# Side-chain swaps in a minibinder against YerC/YecD

The target is the TrpR family protein YerC/YecD from Acidaminococcus.

Target sequence: MCLDFLEDICTPNELKALSQRLEVAVRLHRGENYAKIVNDTGASSTTVSRVNRCLNYGAGGYRKVIPMLLEEGE

Starting binder: SNSEKARRLLLRLLRLVAKSGEAESEALTEAISEFRKVVSGGISKKEDKERVKEILKEIAKKHKFSPATQLFIELMINKIEDLIEEQ

The two are predicted to dock like this:
């Protein structure tokens, strides 16, 4: 069903990589500093900077979607 | 654990994509196919990865995806950017 579809879309490595970026976005949204995010998530400072750019200036939906994910995470 | 929480966030995003009705979109399917070619090693040259990145950007610009699907495509683009920088 839904999980089987997701596993067909992405391999475990792809899921891990994409989920790391999403966690970085959530932490940036909450106001965590870069150093803490790098240390806690394992993402590079370059990755954190790119996600921050997308969050603040992108049309990619980060600002619109992150609140929805946190709401459903309950 | 942190990895479990991050995985759950991604699964929630993908459920939003499915709820939008866009999971079977030809445009999204193509974006995923191109992304998989890069991450599987089927597209290994830096220049070819740059081309795939631009393809995904154009797909996202031309198609009016829901915010959730737009974010999913942005995540794929960001991963490709990291792979380019590692070369």
């Amino acid at each position: 069903m839904c999980l089987d579809f997701l596993e067909d879309i992405c391999t475990p490595n792809e899921l891990k990589a994409l989920s790391q970026r999403l966690e970085v976005a959530v932490r940036l949204h909450r106001g965590e500093n870069y150093a803490k995010i790098v240390n806690d998530t394992g993402a590079s400072s370059t990755t954190v900077s790119r996600v921050n750019r997308c969050l603040n200036y992108g049309a990619g939906g980060y600002r619109k979607v992150i609140p929805m994910l946190l709401e459903e995470g309950e | 654990s942190n990895s479990e929480k991050a995985r759950r966030l991604l699964l929630r995003l993908l459920r939003l994509v499915a709820k939008s009705g866009e999971a079977e979109s030809e445009a999204l399917t193509e974006a995923i196919s191109e992304f998989r070619k890069v991450v599987s090693g089927g597209i290994s040259k830096k220049e070819d990865k740059e081309r795939v990145k631009e393809i995904l950007k154009e797909i996202a610009k031309k198609h009016k995806f829901s915010p959730a699907t737009q974010l999913f495509i942005e995540l794929m683009i960001n991963k490709i950017e990291d792979l380019i920088e590692e070369q």

All structures and outcomes described here are model predictions rather than experimental measurements.

## Trial 1: A23V/L71Y

The starting binder is the first parent, the design against which a variant is judged. Its loop residue A23 touches target F5, and L71, in helix 4, rests on target Y62 and V65.

All told, the A23V/L71Y variant is predicted to bind more weakly, and the parent stays. V23 still meets F5, and Y71 adds target L22 and I66, but binder L13 loses L22 and binder F35 loses target E14. The larger ring may gain its contacts at its neighbors' expense, although the valine could also contribute.

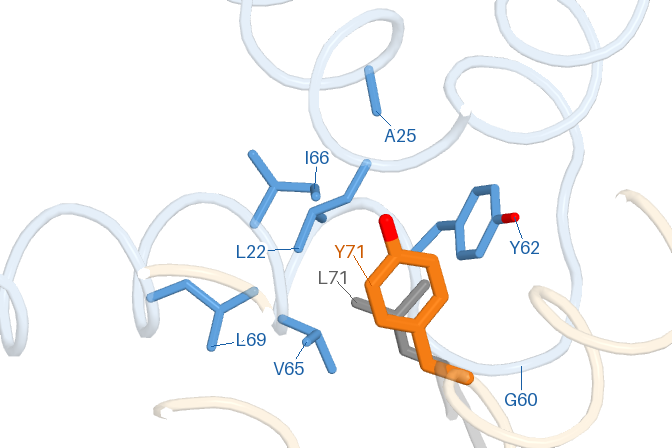
L71Y near target L22, Y62, V65 and I66, with the old side chain gray, the new one orange and target residues blue. Throughout, dashed lines are the polar contacts of just the one model drawn; the text follows the consensus of the predictions, so the two can differ.

## Trial 2: L10F/N78I

Binder L10, in helix 1, lies against target L15, L18, S19 and L22. N78, in helix 4, hydrogen-bonds to target Y62.

The L10F/N78I variant looks like a far better binder in the model and becomes the parent. F10 keeps the leucine's partners. I78 trades the hydrogen bond for packing against target R21, R50 and V51, while binder E81 gains a salt bridge to target R53. Isoleucine probably suits the nonpolar surface formed by valine and the arginine stems, and phenylalanine may fill its site more fully. Their shares cannot be separated.

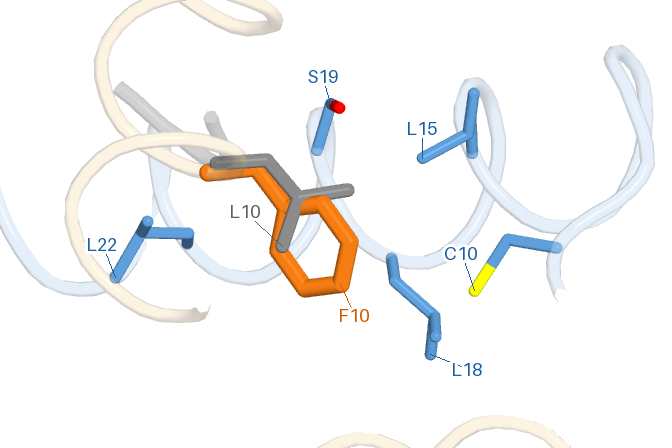
L10F among target C10, L15, L18, S19 and L22.

## Trial 3: E24R/L71V

Binder E24, in a loop, only grazes target F5, and L71 now rests on target Y62.

When E24R/L71V is introduced, predicted binding holds steady, and the parent is kept. R24 finds no lasting partner, so the charge reversal probably matters little. V71 touches target G61, Y62 and V65. Binder P67 gains target K64 as binder E74 loses target C54, a seemingly even exchange.

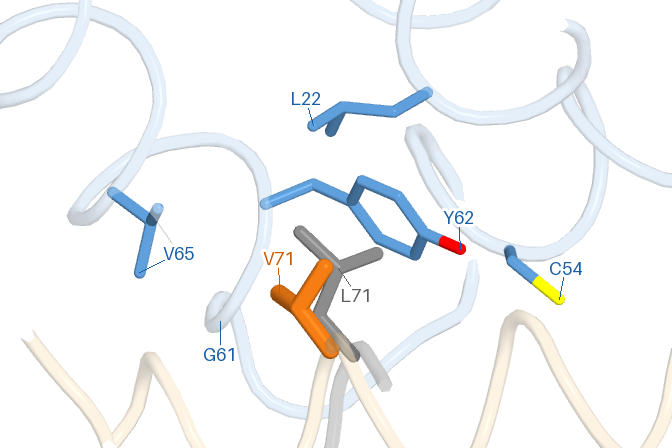
L71V beside target G61, Y62 and V65.

## Trial 4: A6L/F72Y

Binder A6, in helix 1, sits against target S19 and E23. F72, in helix 4, just brushes target L18.

For the A6L/F72Y variant, modelled binding probably deteriorates, so neither swap is kept. L6 retains E23 but loses S19, and Y72 settles against L18. Leucine may be too bulky where the two helices meet, or the tyrosine hydroxyl may be costly beside a nonpolar side chain.

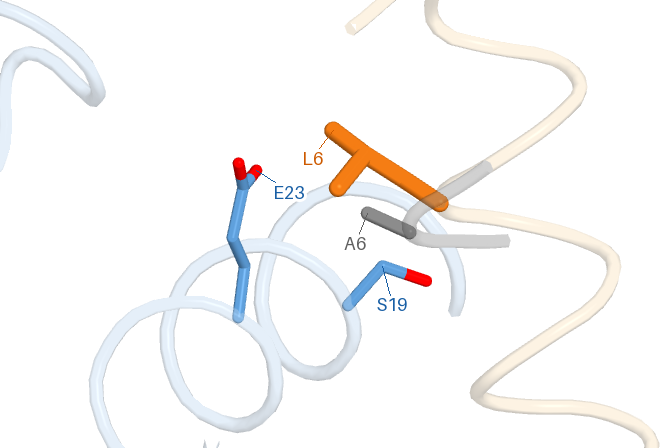
A6L next to target S19 and E23.

## Trial 5: F35E/R36Y

Both positions lie in binder helix 2. F35 contacts target E14 and L18, while R36 forms a salt bridge with E14 and a hydrogen bond to the backbone of target I9.

All told, the F35E/R36Y variant is expected to bind no differently, and the parent stays. E35 brings a negative charge close to E14, and Y36 has no stable contact. These changes look unfavorable, so the contacts do not explain the result.

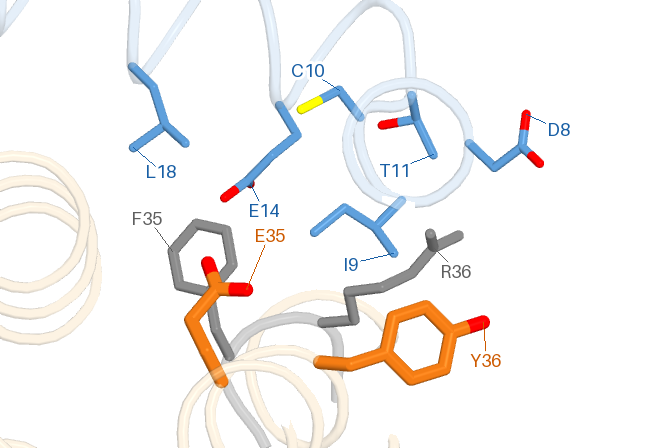
R36Y and F35E near target I9, E14 and L18.

## Trial 6: N2Y/L71V

Binder N2, at the start of helix 1, makes only glancing contact with target E23, R27 and D40. L71 leans on target Y62.

The N2Y/L71V variant looks neither better nor worse in the prediction and is set aside. Y2 reaches target K16, V71 again meets G61, Y62 and V65, and binder R36 loses its salt bridge to target E14. A new contact at the helix tip apparently brings little net benefit.

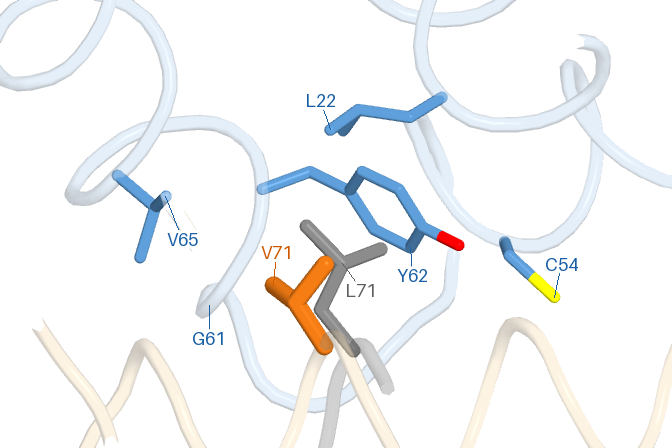
L71V with target G61, Y62 and V65 nearby.

## Trial 7: L14I/E85A

Binder L14, in helix 1, touches target L6. E85, near the end of helix 4, forms a salt bridge with target R50.

With L14I/E85A introduced, computed binding holds steady, and the parent is unchanged. Both new side chains all but lose their partners. The salt bridge may be dispensable because binder E81 and D82 also offer negative charge near R50.

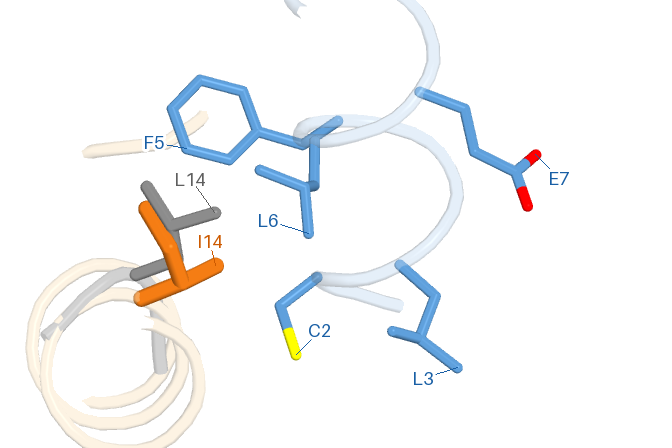
L14I beside target L3, F5 and L6.

## Trial 8: A6G/F10I

In binder helix 1, A6 meets target S19 and E23, and F10 lies against target L15, L18, S19 and L22.

For the A6G/F10I variant, predicted binding probably persists unchanged, so the parent stays. G6 makes scant contact, while I10 keeps all of the ring's partners. Binder L9 shifts from target L69 toward L22 and V26. Position 10 seems to need a sizeable hydrophobic group, though not necessarily an aromatic one.

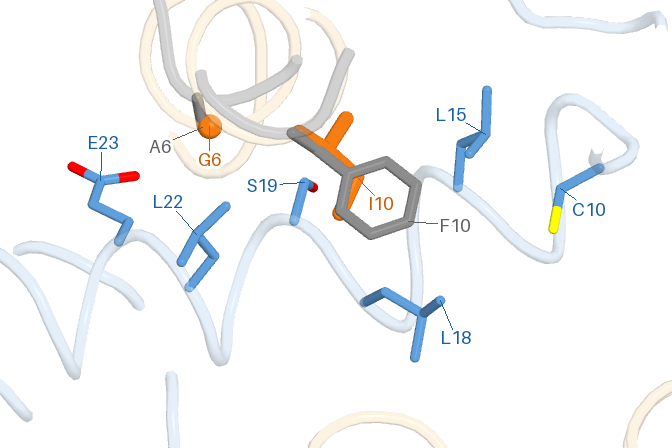
F10I and A6G facing target L15, L18, S19, L22 and E23.

## Trial 9: L75M/I78Q

In binder helix 4, L75 presses on target R21 and L22, and I78 on target R21, R50 and V51.

All told, the L75M/I78Q variant is predicted to bind more weakly and is dropped. M75 exchanges R21 for target L18. Q78 leaves the isoleucine's partners to touch target C54 and hydrogen-bond to Y62, as the original asparagine did. That bond is probably a poor substitute for nonpolar packing, although the flexible methionine may share the cost.

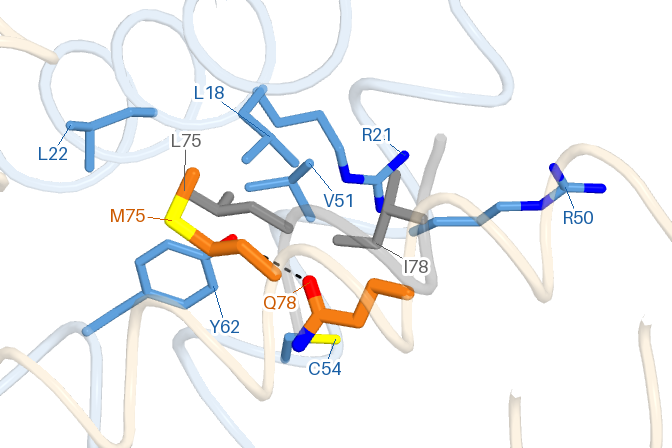
I78Q and L75M near target L18, R21, L22, R50, V51, C54 and Y62.

## Trial 10: R7M/I32L

Binder R7, in helix 1, skims target S19, and I32, in helix 2, contacts target I9.

In the model, the R7M/I32L variant looks like the parent's equal and does not replace it. M7 reaches target L15, and L32 keeps I9. The leucine preserves size and hydrophobicity, and the methionine's contact is perhaps too peripheral to matter.

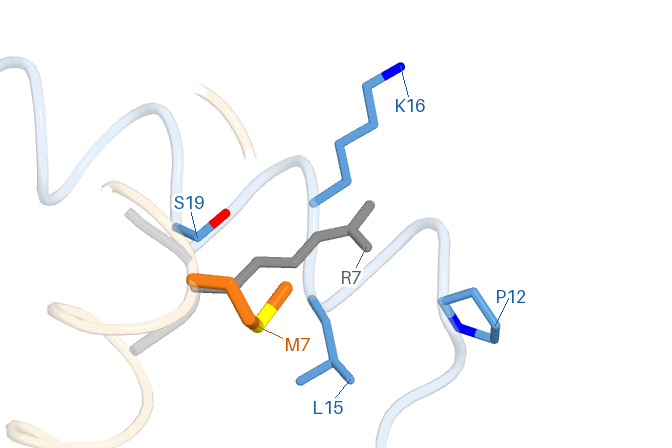
R7M near target L15, K16 and S19.

## Trial 11: I78T/D82N

Binder I78 covers target R21, R50 and V51. One helical turn along, D82 forms salt bridges with both arginines and a hydrogen bond with target T47.

When I78T/D82N is introduced, predicted binding declines, and the parent is retained. T78 hydrogen-bonds to R21 and touches R50 but loses V51. N82 hydrogen-bonds to R21 and T47 but, being neutral, forms no salt bridges. Reduced nonpolar contact and lost charge pairing are both plausible causes.

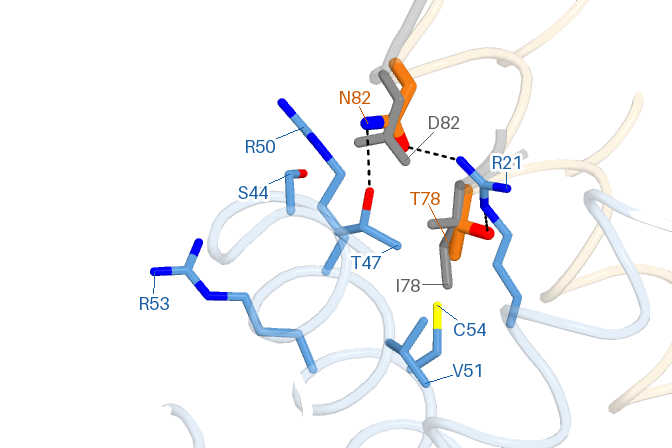
I78T and D82N among target R21, T47, R50 and V51.

## Trial 12: L11A/F72D

Binder L11, in helix 1, touches target E7, and F72 is in marginal contact with target L18.

For the L11A/F72D variant, modelled binding probably deteriorates sharply, and the parent stays. The model cannot place this binder reliably, so its contacts are unknown. Aspartate may put a charge in nonpolar surroundings or disturb the binder's own fold, but an effect of shortening L11 cannot be excluded.

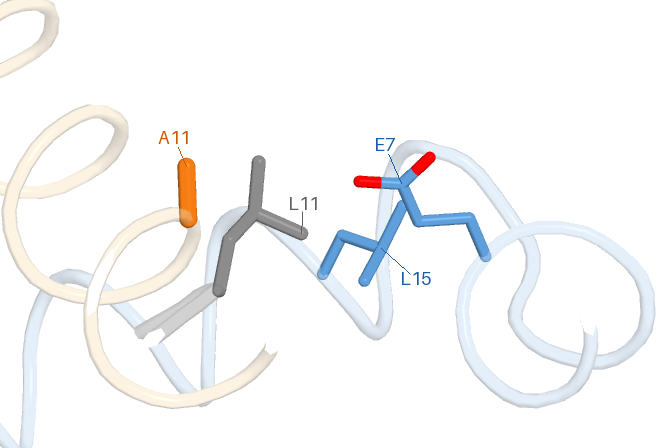
L11A with target E7 and L15.

## Trial 13: L14F/D82E

Binder L14 rests on target L6, and D82 links target R21, R50 and T47.

All told, the L14F/D82E variant is expected to bind more weakly and is not kept. F14 spreads across target F5, L6 and I9. E82 holds R21 and T47 but loses the salt bridge to R50. Aspartate's shorter reach may fit better between the arginines, or the new ring may disturb the seating of helix 1.

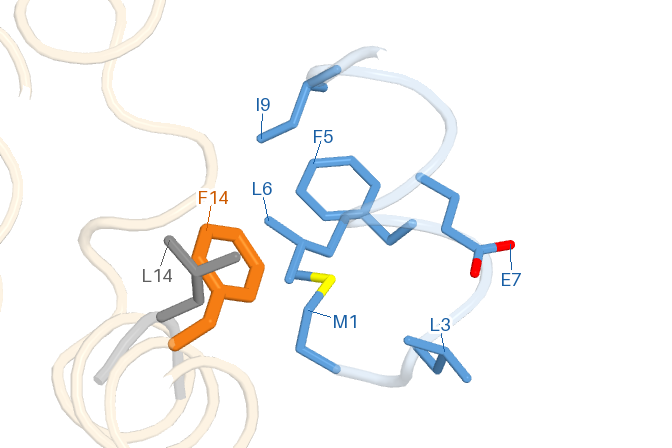
L14F against target F5, L6 and I9.

## Trial 14: A6F/L75A

Binder A6 adjoins target S19 and E23, while L75 bears on target R21 and L22.

The A6F/L75A variant looks like a far worse binder in the prediction, so the parent remains. F6 contacts E23 and target V26 but loses S19, as leucine did. A75 scarcely reaches target L18, R21 or Y62. A gap at position 75 and crowding at position 6 could each contribute.

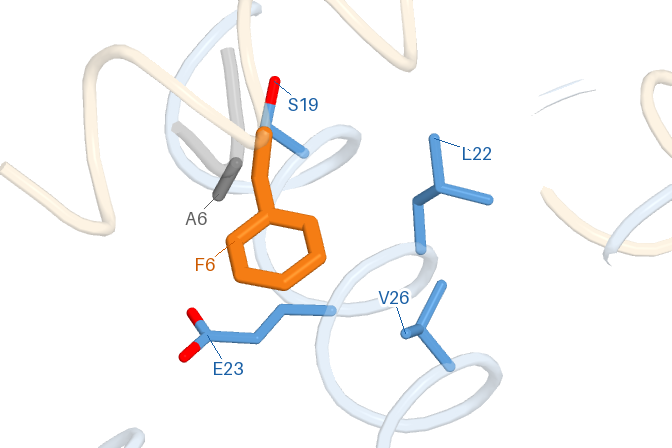
A6F near target S19, L22, E23 and V26.

## Trial 15: V39A/L71V

Binder V39, in helix 2, touches target E14, and L71 touches target Y62.

When V39A/L71V is introduced, computed binding holds steady, leaving the parent in place. A39 still reaches E14, and V71 repeats its contacts with target G61, Y62 and V65. Since L71V brings no net change alongside several different swaps, valine and leucine appear interchangeable here.

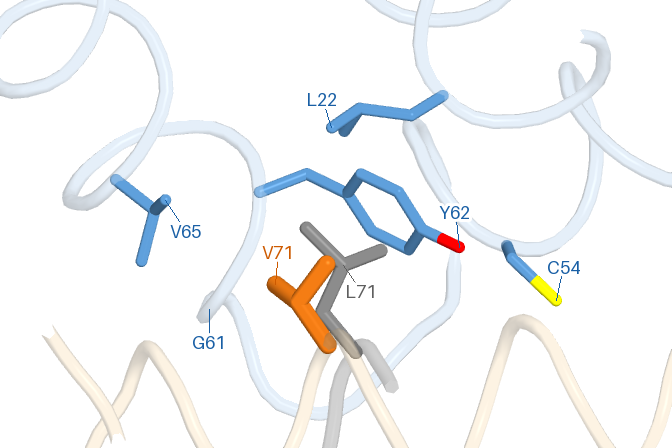
L71V close to target G61, Y62 and V65.

## Trial 16: A6G/L9Y

Binder A6 lies against target S19 and E23. L9, a turn further along helix 1, contacts target L69 and L70.

For the A6G/L9Y variant, predicted binding probably improves, and it becomes the parent. G6 makes little contact, while Y9 keeps both leucines and adds target L22, E23 and V26. The ring appears to span surfaces that leucine tended to alternate between. A6G brought no gain alongside F10I, which points toward the tyrosine, though glycine may help make room for it.

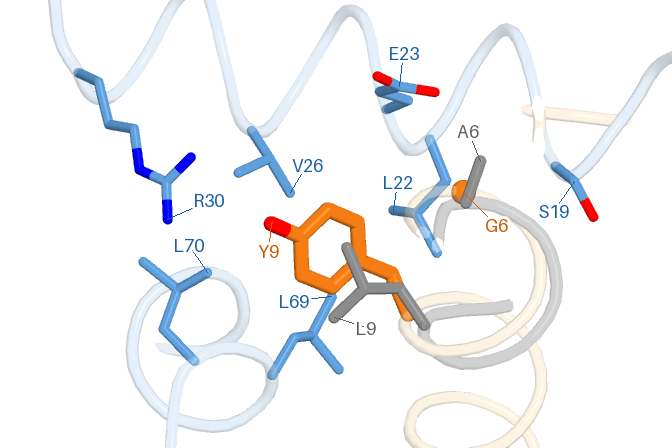
L9Y and A6G near target S19, L22, E23, V26, L69 and L70.

## Trial 17: L11A/V39I

In the new parent, binder L11 has no persistent target partner, and V39 contacts target E14.

All told, the L11A/V39I variant is predicted to bind no differently, and the parent is kept. A11 touches target L6, I39 stays on E14, and binder R15 gains a salt bridge to target E72. Tolerance of L11A suggests that F72D drove the loss in trial 12, although the parents differ.

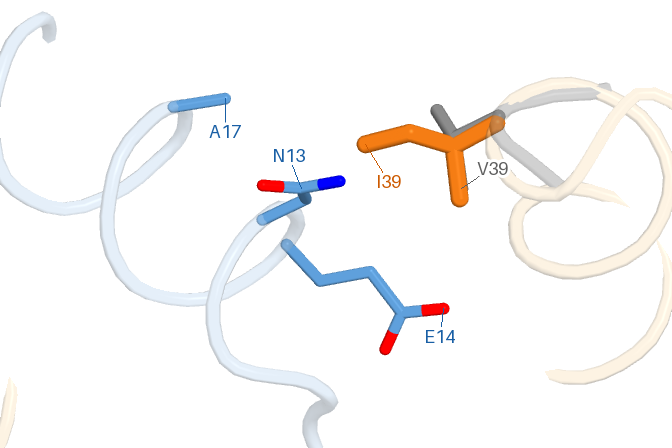
V39I beside target N13, E14 and A17.

## Trial 18: A23F/V39S

Binder A23, in its loop, now makes no lasting target contact. V39 rests on target E14.

The A23F/V39S variant looks like a better binder in the model, and both swaps are carried forward. F23 lies against target F5 and I9, reaching a nonpolar patch that the parent's alanine misses. S39 adds a hydrogen bond to E14, which neither alanine nor isoleucine could offer from its side chain. Either swap, or both, may account for the gain.

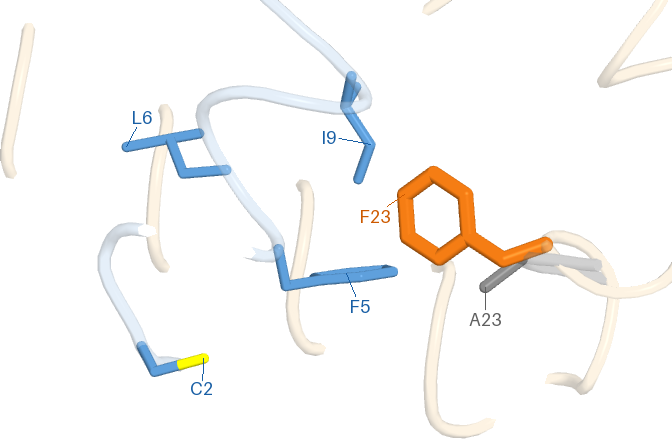
A23F next to target F5, L6 and I9.

## The resulting design

The best design overall comes from trial 18 and carries A6G/L9Y/L10F/A23F/V39S/N78I. It is predicted to bind far better than the starting binder, with a confidently modelled interface.

Final binder: SNSEKGRRYFLRLLRLVAKSGEFESEALTEAISEFRKVSSGGISKKEDKERVKEILKEIAKKHKFSPATQLFIELMIIKIEDLIEEQ

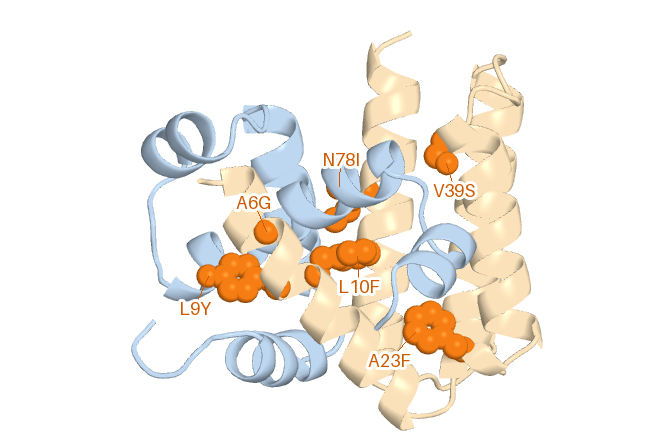
The whole final complex, with the target pale blue, the binder pale orange and side chains that differ from the start as orange spheres.

## What the target wants from a binder

The predictions favor broad nonpolar cover of the target helix bearing L15, L18 and L22. On binder helix 1, this means a substantial hydrophobic residue at position 10, tyrosine at 9 reaching across to target L69 and L70, and glycine or alanine at 6.

On binder helix 4, they favor leucine at 75, isoleucine at 78 against target R21, R50 and V51, and aspartate at 82 between those arginines. Phenylalanine at 72 is best retained, and either leucine or valine serves at 71. Elsewhere, the favored pairing is phenylalanine at binder position 23, on target F5 and I9, with serine at 39 bonding to target E14.

The predictions disfavor variants with bulk at binder position 6, tyrosine at 71, aspartate at 72, alanine at 75, a polar residue at 78 or a replacement for D82. Every swap was tried in a pair, so these assignments remain inferences.